Researcher: Which surface of the target does the binder cover?

Modeller: The target is a NIPSNAP domain-containing protein from an unclassified Streptomyces. Our 77-residue minibinder lays two helices across a face made of strands and helices, where exposed aromatic side chains sit among charged ones. The structures are computed, and every effect on binding is a prediction, not a measurement.

Researcher: Here is the target sequence: MITCHLRYEIDPRQVSAFEEYVTGWIPIVNRLGGTHHGCFLPSEGANDIAYALFSFPSLAAYESYREAIRRDAEARGLWQLSEQTGCIRRFDRTFLRPVTGVTGARATA

And here is the starting binder: GELSEEERRRRLREFQKRLRRRDREFMEFERLFRRARRAFKGNPKLGKELERLYLDFFDDDDYPEAKEAIEEILKKR

The predicted pose of the binder on its target:
């Protein structure tokens, strides 16, 4: 399992457009084989940093997802929204290994 | 049977390097496309050509080719 972490530097005047953008990715990731863990907008502190986090079972699954979104109508609409508003100044994509070590079933006492 | 942990990490590292380059290219293309769209706002013929090229960018893995196409459009008057 691999986890994709996105750190966005956004235009703080375009937070509403960015919220629409990042929210729109949730159903796309989920229907194309991933698990979306959430989007996190600025609240207190810095006003221009946001995050998103999602996972795929393998690198191969993520590669298939990347190919599928190239022609996906909803994904293309979100890229147009980003381009039209300039809500994203830049972003960094990092892959993480999720921590596993707690049993899925609680052992009986 | 399966790839070793070391081989999986190597493949992910190589993939991540390639993807970082494409993420930078995407942001550069987005800025370039916005400039072109703004420059040709009153010209519906060039506006349709830009829309087609925008959709073609996501079908094409070659950012230098997409960049050249936008720059050629920007040279037209």
């Amino acid at each position: 399992m691999i986890t994709c972490h996105l750190r966005y530097e956004i235009d703080p005047r375009q937070v509403s457009a960015f919220e629409e953008y990042v929210t729109g990715w949730i159903p796309i990731v989920n229907r194309l084989g991933g698990t979306h863990h959430g989007c996190f907008l600025p609240s207190e502190g810095a006003n221009d940093i946001a995050y998103a986090l999602f996972s795929f079972p393998s690198l191969a699954a993520y590669e298939s997802y990347r190919e599928a979104i190239r022609r996906d109508a909803e994904a293309r609409g979100l890229w147009q929204l980003s381009e039209q508003t300039g809500c994203i100044r830049r972003f960094d994509r990092t892959f993480l290994r999720p921590v596993t070590g707690v049993t899925g079933a609680r052992a009986t006492a | 049977g399966e790839l070793s942990e070391e081989e999986r990490r190597r493949r992910l590292r190589e993939f991540q390097k390639r993807l970082r380059r494409r993420d930078r290219e995407f942001m550069e293309f987005e800025r370039l496309f916005r400039r072109a769209r703004r420059a040709f706002k009153g010209n519906p013929k060039l506006g349709k050509e830009l829309e087609r090229l925008y959709l073609d960018f996501f079908d094409d893995d070659d950012y230098p080719e997409a960049k050249e196409a936008i720059e050629e459009i920007l040279k037209k008057r």

Every mutation is in the binder, and each round is compared with the best design so far. Is F15→L + F58→L predicted to bind more strongly or more weakly?

Modeller: Neither; about equally, so the starting design stays. In the first helix, F15 touches target L59, Y62, E63 and F95, whereas leucine reaches only Y62. In the second, L58 keeps target W79 and adds R76, but loses a backbone hydrogen bond to R70. New contacts from binder R11 and Q16 may offset the losses.

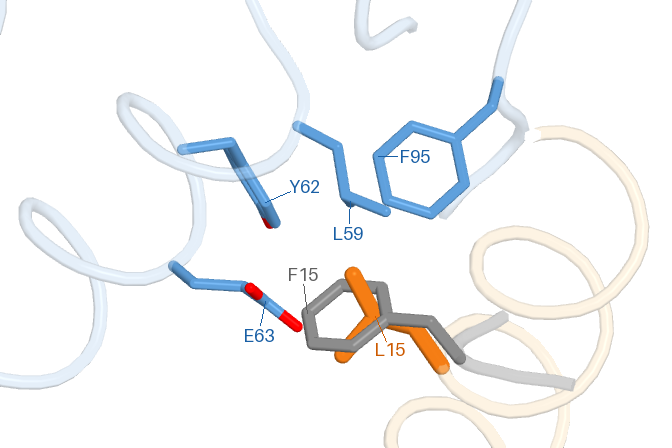
F15→L beside target L59, Y62, E63 and F95, with the old side chain gray, the new one orange and the target blue. Throughout, dashed lines are the polar contacts of just the one model drawn; a bond that most other predictions lack is treated as absent in the text.

Researcher: Does M27→V + E30→S + R37→H + D59→Y enhance predicted binding?

Modeller: No, it reduces it. V27 loses target I88, S30 loses target S82, and H37 gives up the salt bridge to target E83. Y59 lies against target R70, R71 and R76 but cannot pair charges with arginine as aspartate does. The lost salt bridges are a plausible cause.

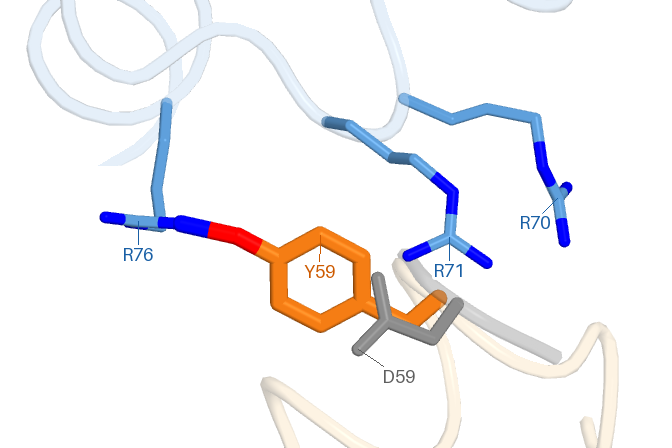
D59→Y with target R70, R71 and R76.

Researcher: Is E5→F + L19→Y + D23→L + M27→L expected to keep, gain or lose binding?

Modeller: Likely to lose a great deal, and no reliable bound arrangement emerges. E5 only grazes the target, but L19, D23 and M27 line its strands, with D23 pairing with target R93. Removing that charge or crowding position 19 could be responsible.

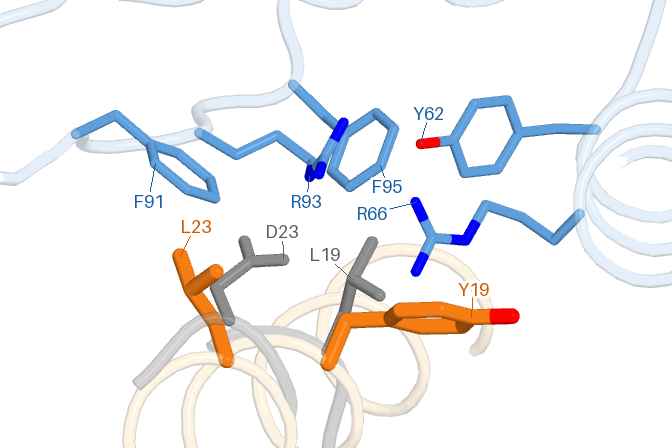
L19→Y and D23→L, overlaid on the earlier pose, near target Y62, F91, R93 and F95.

Researcher: Stronger or weaker for F15→M + R31→L + R37→W + D61→R?

Modeller: Far weaker in the prediction, with the binder's placement uncertain. The mutations remove the F15 ring and the salt bridges from R37 to target E83 and from loop residue D61 to target R70. Arginine at 61 might also repel R70. R31 has no stable contact to lose here.

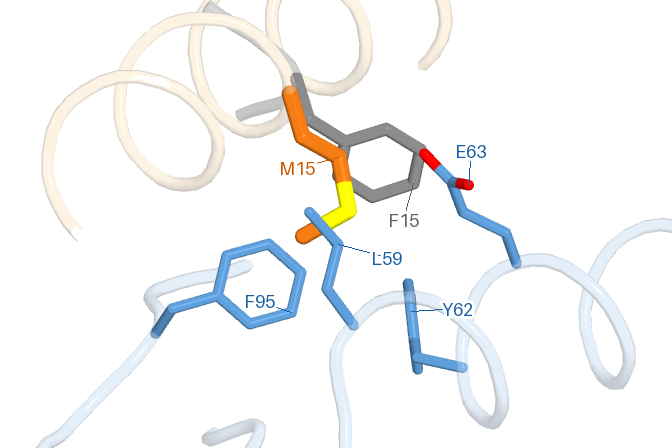
F15→M with target L59, Y62, E63 and F95.

Researcher: Does E30→T + R37→L improve binding?

Modeller: No, predicted binding falls. E30 hydrogen-bonds to target S82 and the E83 backbone, while threonine has no lasting contact. L37 merely brushes E83, without arginine's salt bridge. Both mutations seem to loosen the same patch.

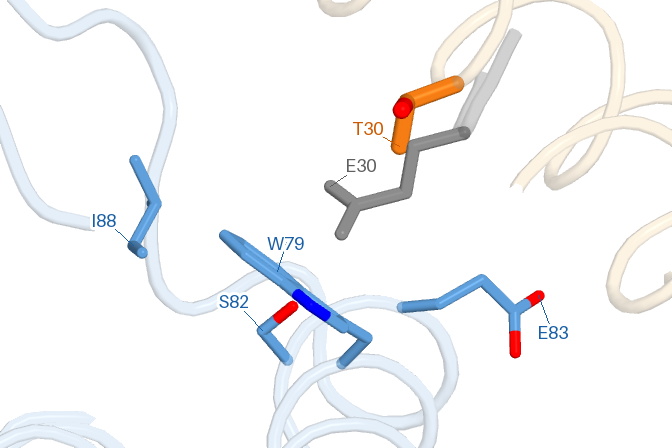
E30→T near target W79, S82, E83 and I88.

Researcher: Should D23→E + F58→Y keep, gain or lose binding?

Modeller: It is likely to lose heavily, and the model cannot place it with confidence. Glutamate keeps the charge that pairs with target R93 but is longer, and tyrosine adds a hydroxyl to the ring beside target W79. Position 23 may need a precise length, though the pair leaves that unproven.

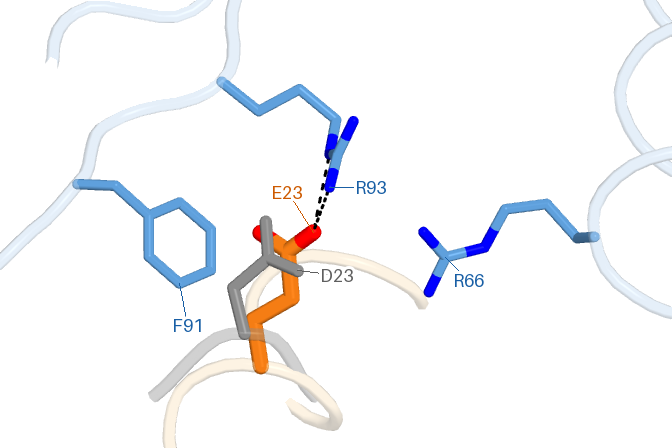
D23→E with target R66, F91 and R93.

Researcher: Is E30→Y + R37→K + F58→Y + D59→L stronger or weaker?

Modeller: Weaker, as modelled. K37 preserves the salt bridge to target E83, Y30 shifts to the target's I88 backbone, and Y58 still meets W79, so that tyrosine need not prevent docking. L59 gives up the salt bridges to target R71 and R76, which may be the cost.

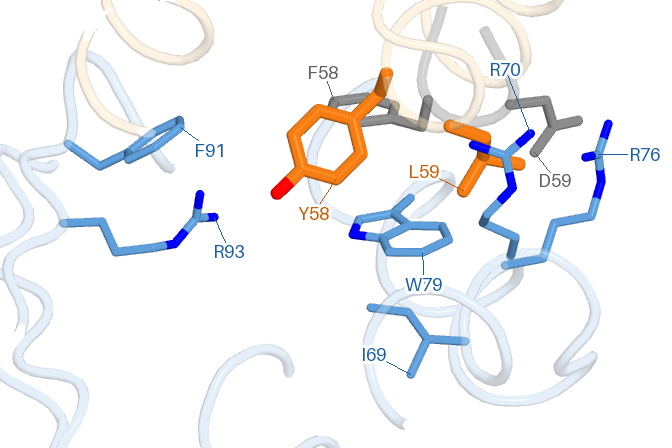
D59→L and F58→Y near target R70, R76 and W79, with the old binder overlaid on the new pose.

Researcher: Does M27→R + R31→L enhance binding?

Modeller: No, it sharply reduces predicted binding. M27 rests on target I88 and F91, and arginine trades that for a hydrogen bond to the target's R89 backbone. Position 31 has no stable contact either way, so I suspect the charge replacing a hydrophobic contact.

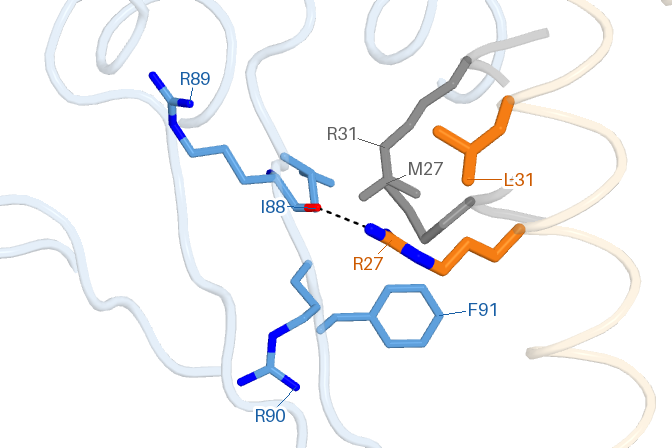
M27→R and R31→L beside target I88, R89, R90 and F91.

Researcher: What is expected of L55→S + F58→W: keep, gain or lose?

Modeller: Likely to keep binding about level, so the starting design remains the best so far. Serine nearly lets go of target R76, while tryptophan covers both R76 and W79. The larger ring may make up for the smaller neighbor.

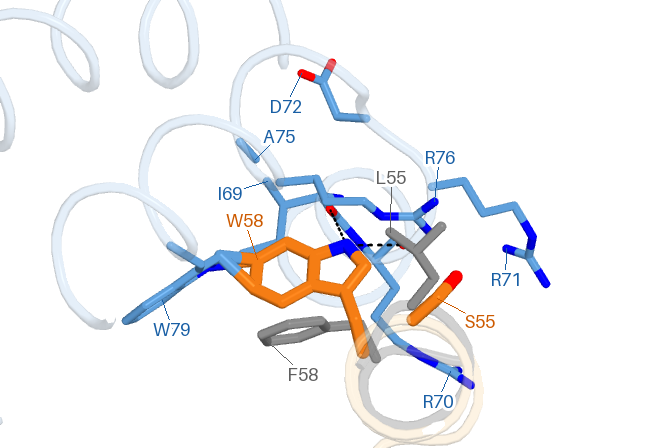
F58→W and L55→S near target R70, R76 and W79.

Researcher: Stronger or weaker with E30→M + F58→L?

Modeller: Predicted stronger, and it becomes the best design so far. M30 lies against target E83 without E30's hydrogen bonds, and L58 settles against target R76. Removing an acid beside E83 could relieve repulsion, but other neutral residues at 30 appear in poorer variants, each also altered at 37. Binder Y54 loses contacts too, so the gain isn't fully explained.

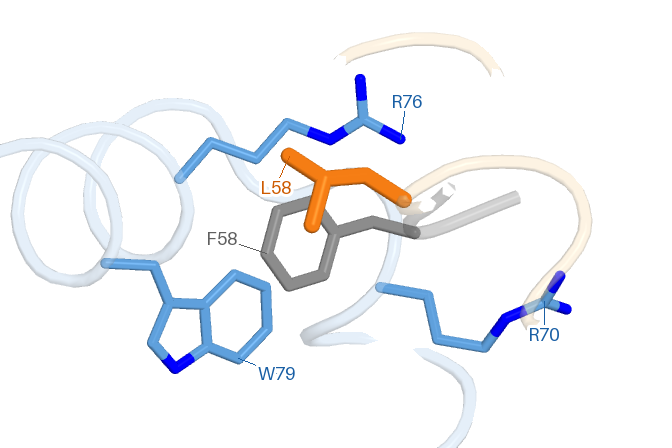
F58→L with target R70, R76 and W79.

Researcher: On that new background, does E51→Q + R52→K + Y54→F + L55→D enhance binding?

Modeller: Yes, the prediction improves, and all four carry forward into the best design so far. In the second helix, Q51 hydrogen-bonds to target Q80, which glutamate hardly reaches. F54 exchanges a hydrogen bond to the Q80 backbone for packing against Q80 and E83. D55 bonds through its backbone to target R76, and its charge may suit that basic area. Position 52 stays out of contact. The credit belongs to the set.

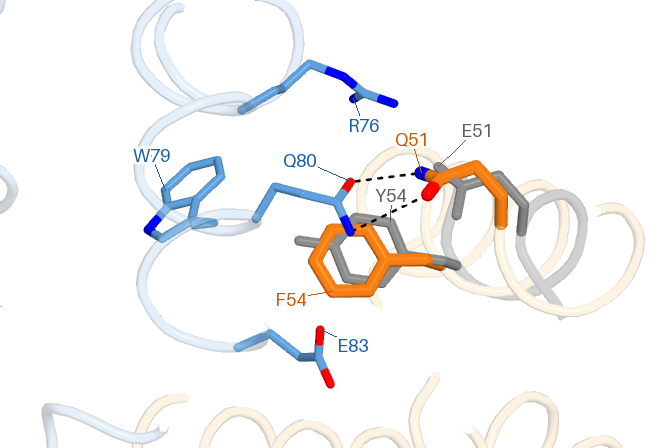
Y54→F and E51→Q with target R76, W79, Q80 and E83.

Researcher: Is F15→W + L19→A + F33→N + L58→V likely to keep, gain or lose binding?

Modeller: Likely to lose. W15 adds target R66 and a hydrogen bond to E63, N33 swaps packing for a hydrogen bond with target E83, and V58 keeps the same partners. A19, though, loses target Y62 and scarcely reaches R93 and F95. That gap may outweigh the additions.

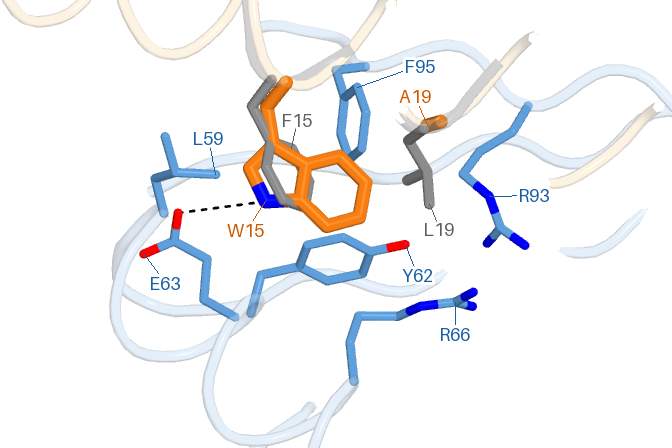
F15→W and L19→A with target Y62, E63, R66, R93 and F95.

Researcher: Is Q16→H + R31→A stronger or weaker?

Modeller: About equal in the prediction, so it isn't adopted. H16 stays against target F95 and adds a hydrogen bond to the R93 backbone. A31 drops the bond that R31 now makes to the target's R89 backbone. Either the effects cancel or neither matters much.

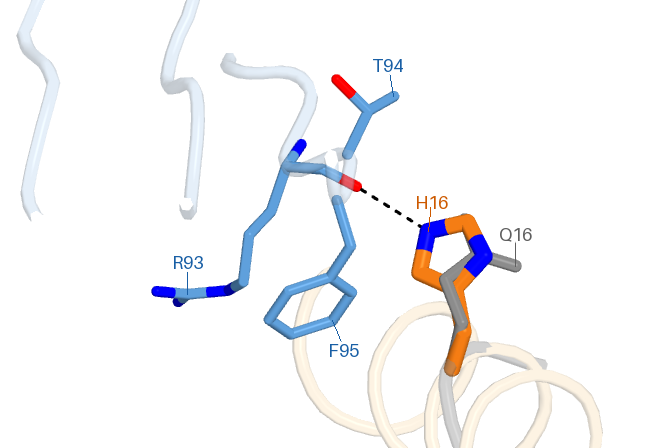
Q16→H with target R93, T94 and F95.

Researcher: Does L12→Y + F15→Y + F26→M + F54→Q improve binding?

Modeller: No, predicted binding drops steeply. Both tyrosines lose their predecessors' contact with target F95. M26 still touches target W79, and Q54 hydrogen-bonds to target Q80, but binder Q51 loses its own bond there. Uncovering F95 is one plausible cause.

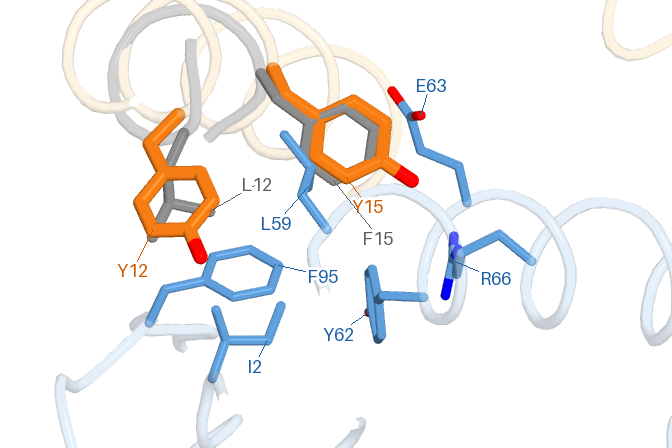
F15→Y and L12→Y with target I2, L59, Y62, E63 and F95.

Researcher: Keep, gain or lose for R9→L + Q16→N + D23→W + R34→Q?

Modeller: A large loss is likely, with no dependable docked structure. R9 has no stable contact, but Q16 touches target F95, and R34 meets target E83 and G86. Tryptophan at 23 removes the salt bridge to target R93 and adds bulk beside F91, making it my main suspect.

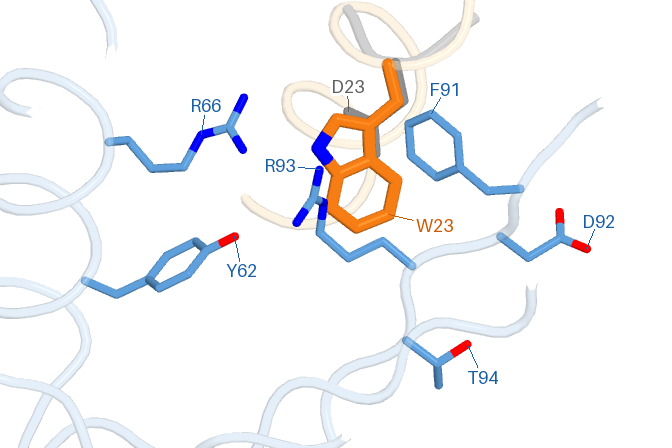
D23→W, overlaid on the earlier pose, near target Y62, R66, F91 and R93.

Researcher: Is F15→I + F54→Y stronger or weaker?

Modeller: Predicted weaker. Isoleucine keeps target L59 and E63 but misses the rings of Y62 and F95. Y54 regains its hydrogen bond to the target's Q80 backbone and loses E83. Reduced packing at either site could account for it.

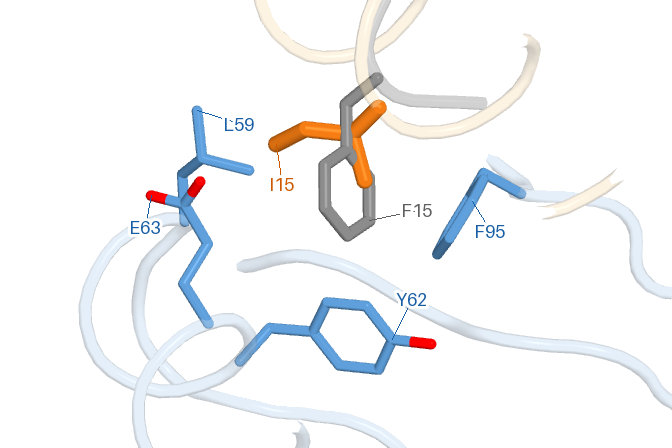
F15→I with target L59, Y62, E63 and F95.

Researcher: Does M27→F + D61→N enhance binding?

Modeller: No, the model has it reduced. F27 keeps target I88 and F91 and adds R89 and R90, while N61 just brushes target R70, where D61 has no stable contact in this design. The contacts don't explain the decline.

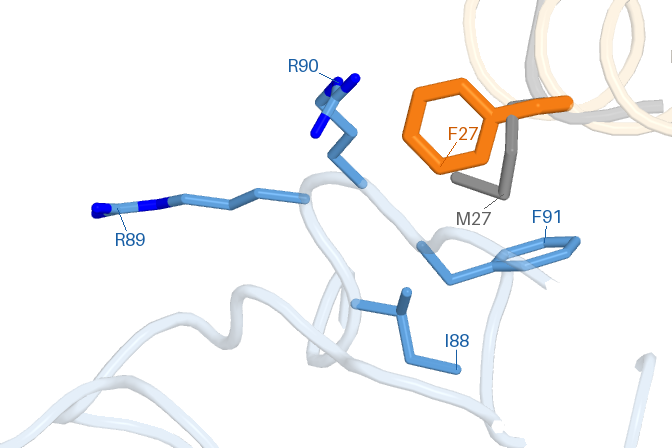
M27→F with target I88, R89, R90 and F91.

Researcher: Which design is best overall?

Modeller: The one with E30→M + E51→Q + R52→K + Y54→F + L55→D + F58→L. It is predicted to bind far better than the start, with a confidently modelled interface.

Its sequence is: GELSEEERRRRLREFQKRLRRRDREFMEFMRLFRRARRAFKGNPKLGKELQKLFDDFLDDDDYPEAKEAIEEILKKR

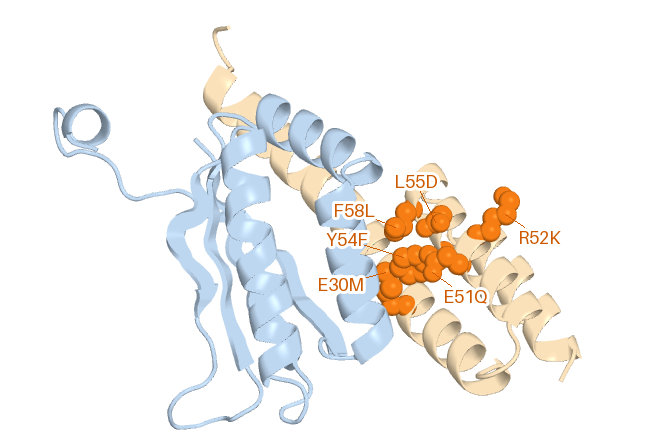
The final complex, with the target pale blue, the binder pale orange and the mutated side chains as orange spheres.

Researcher: What does this target want from a binder?

Modeller: The predictions favor a hydrophobic stripe along the first helix: L12, F15 and L19 around target F95 and Y62, F26 on target W79, and M27 on target I88 and F91. They also favor complementary charges, with binder D23 facing R93, R37 facing E83 and D59 facing R76.

Around the target helix bearing R76, W79, Q80 and E83, the favored combination is nonpolar M30, F54 and L58 with polar Q51 and D55. Positions 16, 31 and 58 appear to allow some variety.

The predictions disfavor replacing D23 or M27, shrinking L19, and removing the charge at 37 or 59, although each of those changes comes with others, so individual blame is an inference. Touching more of the target does not by itself improve predicted binding.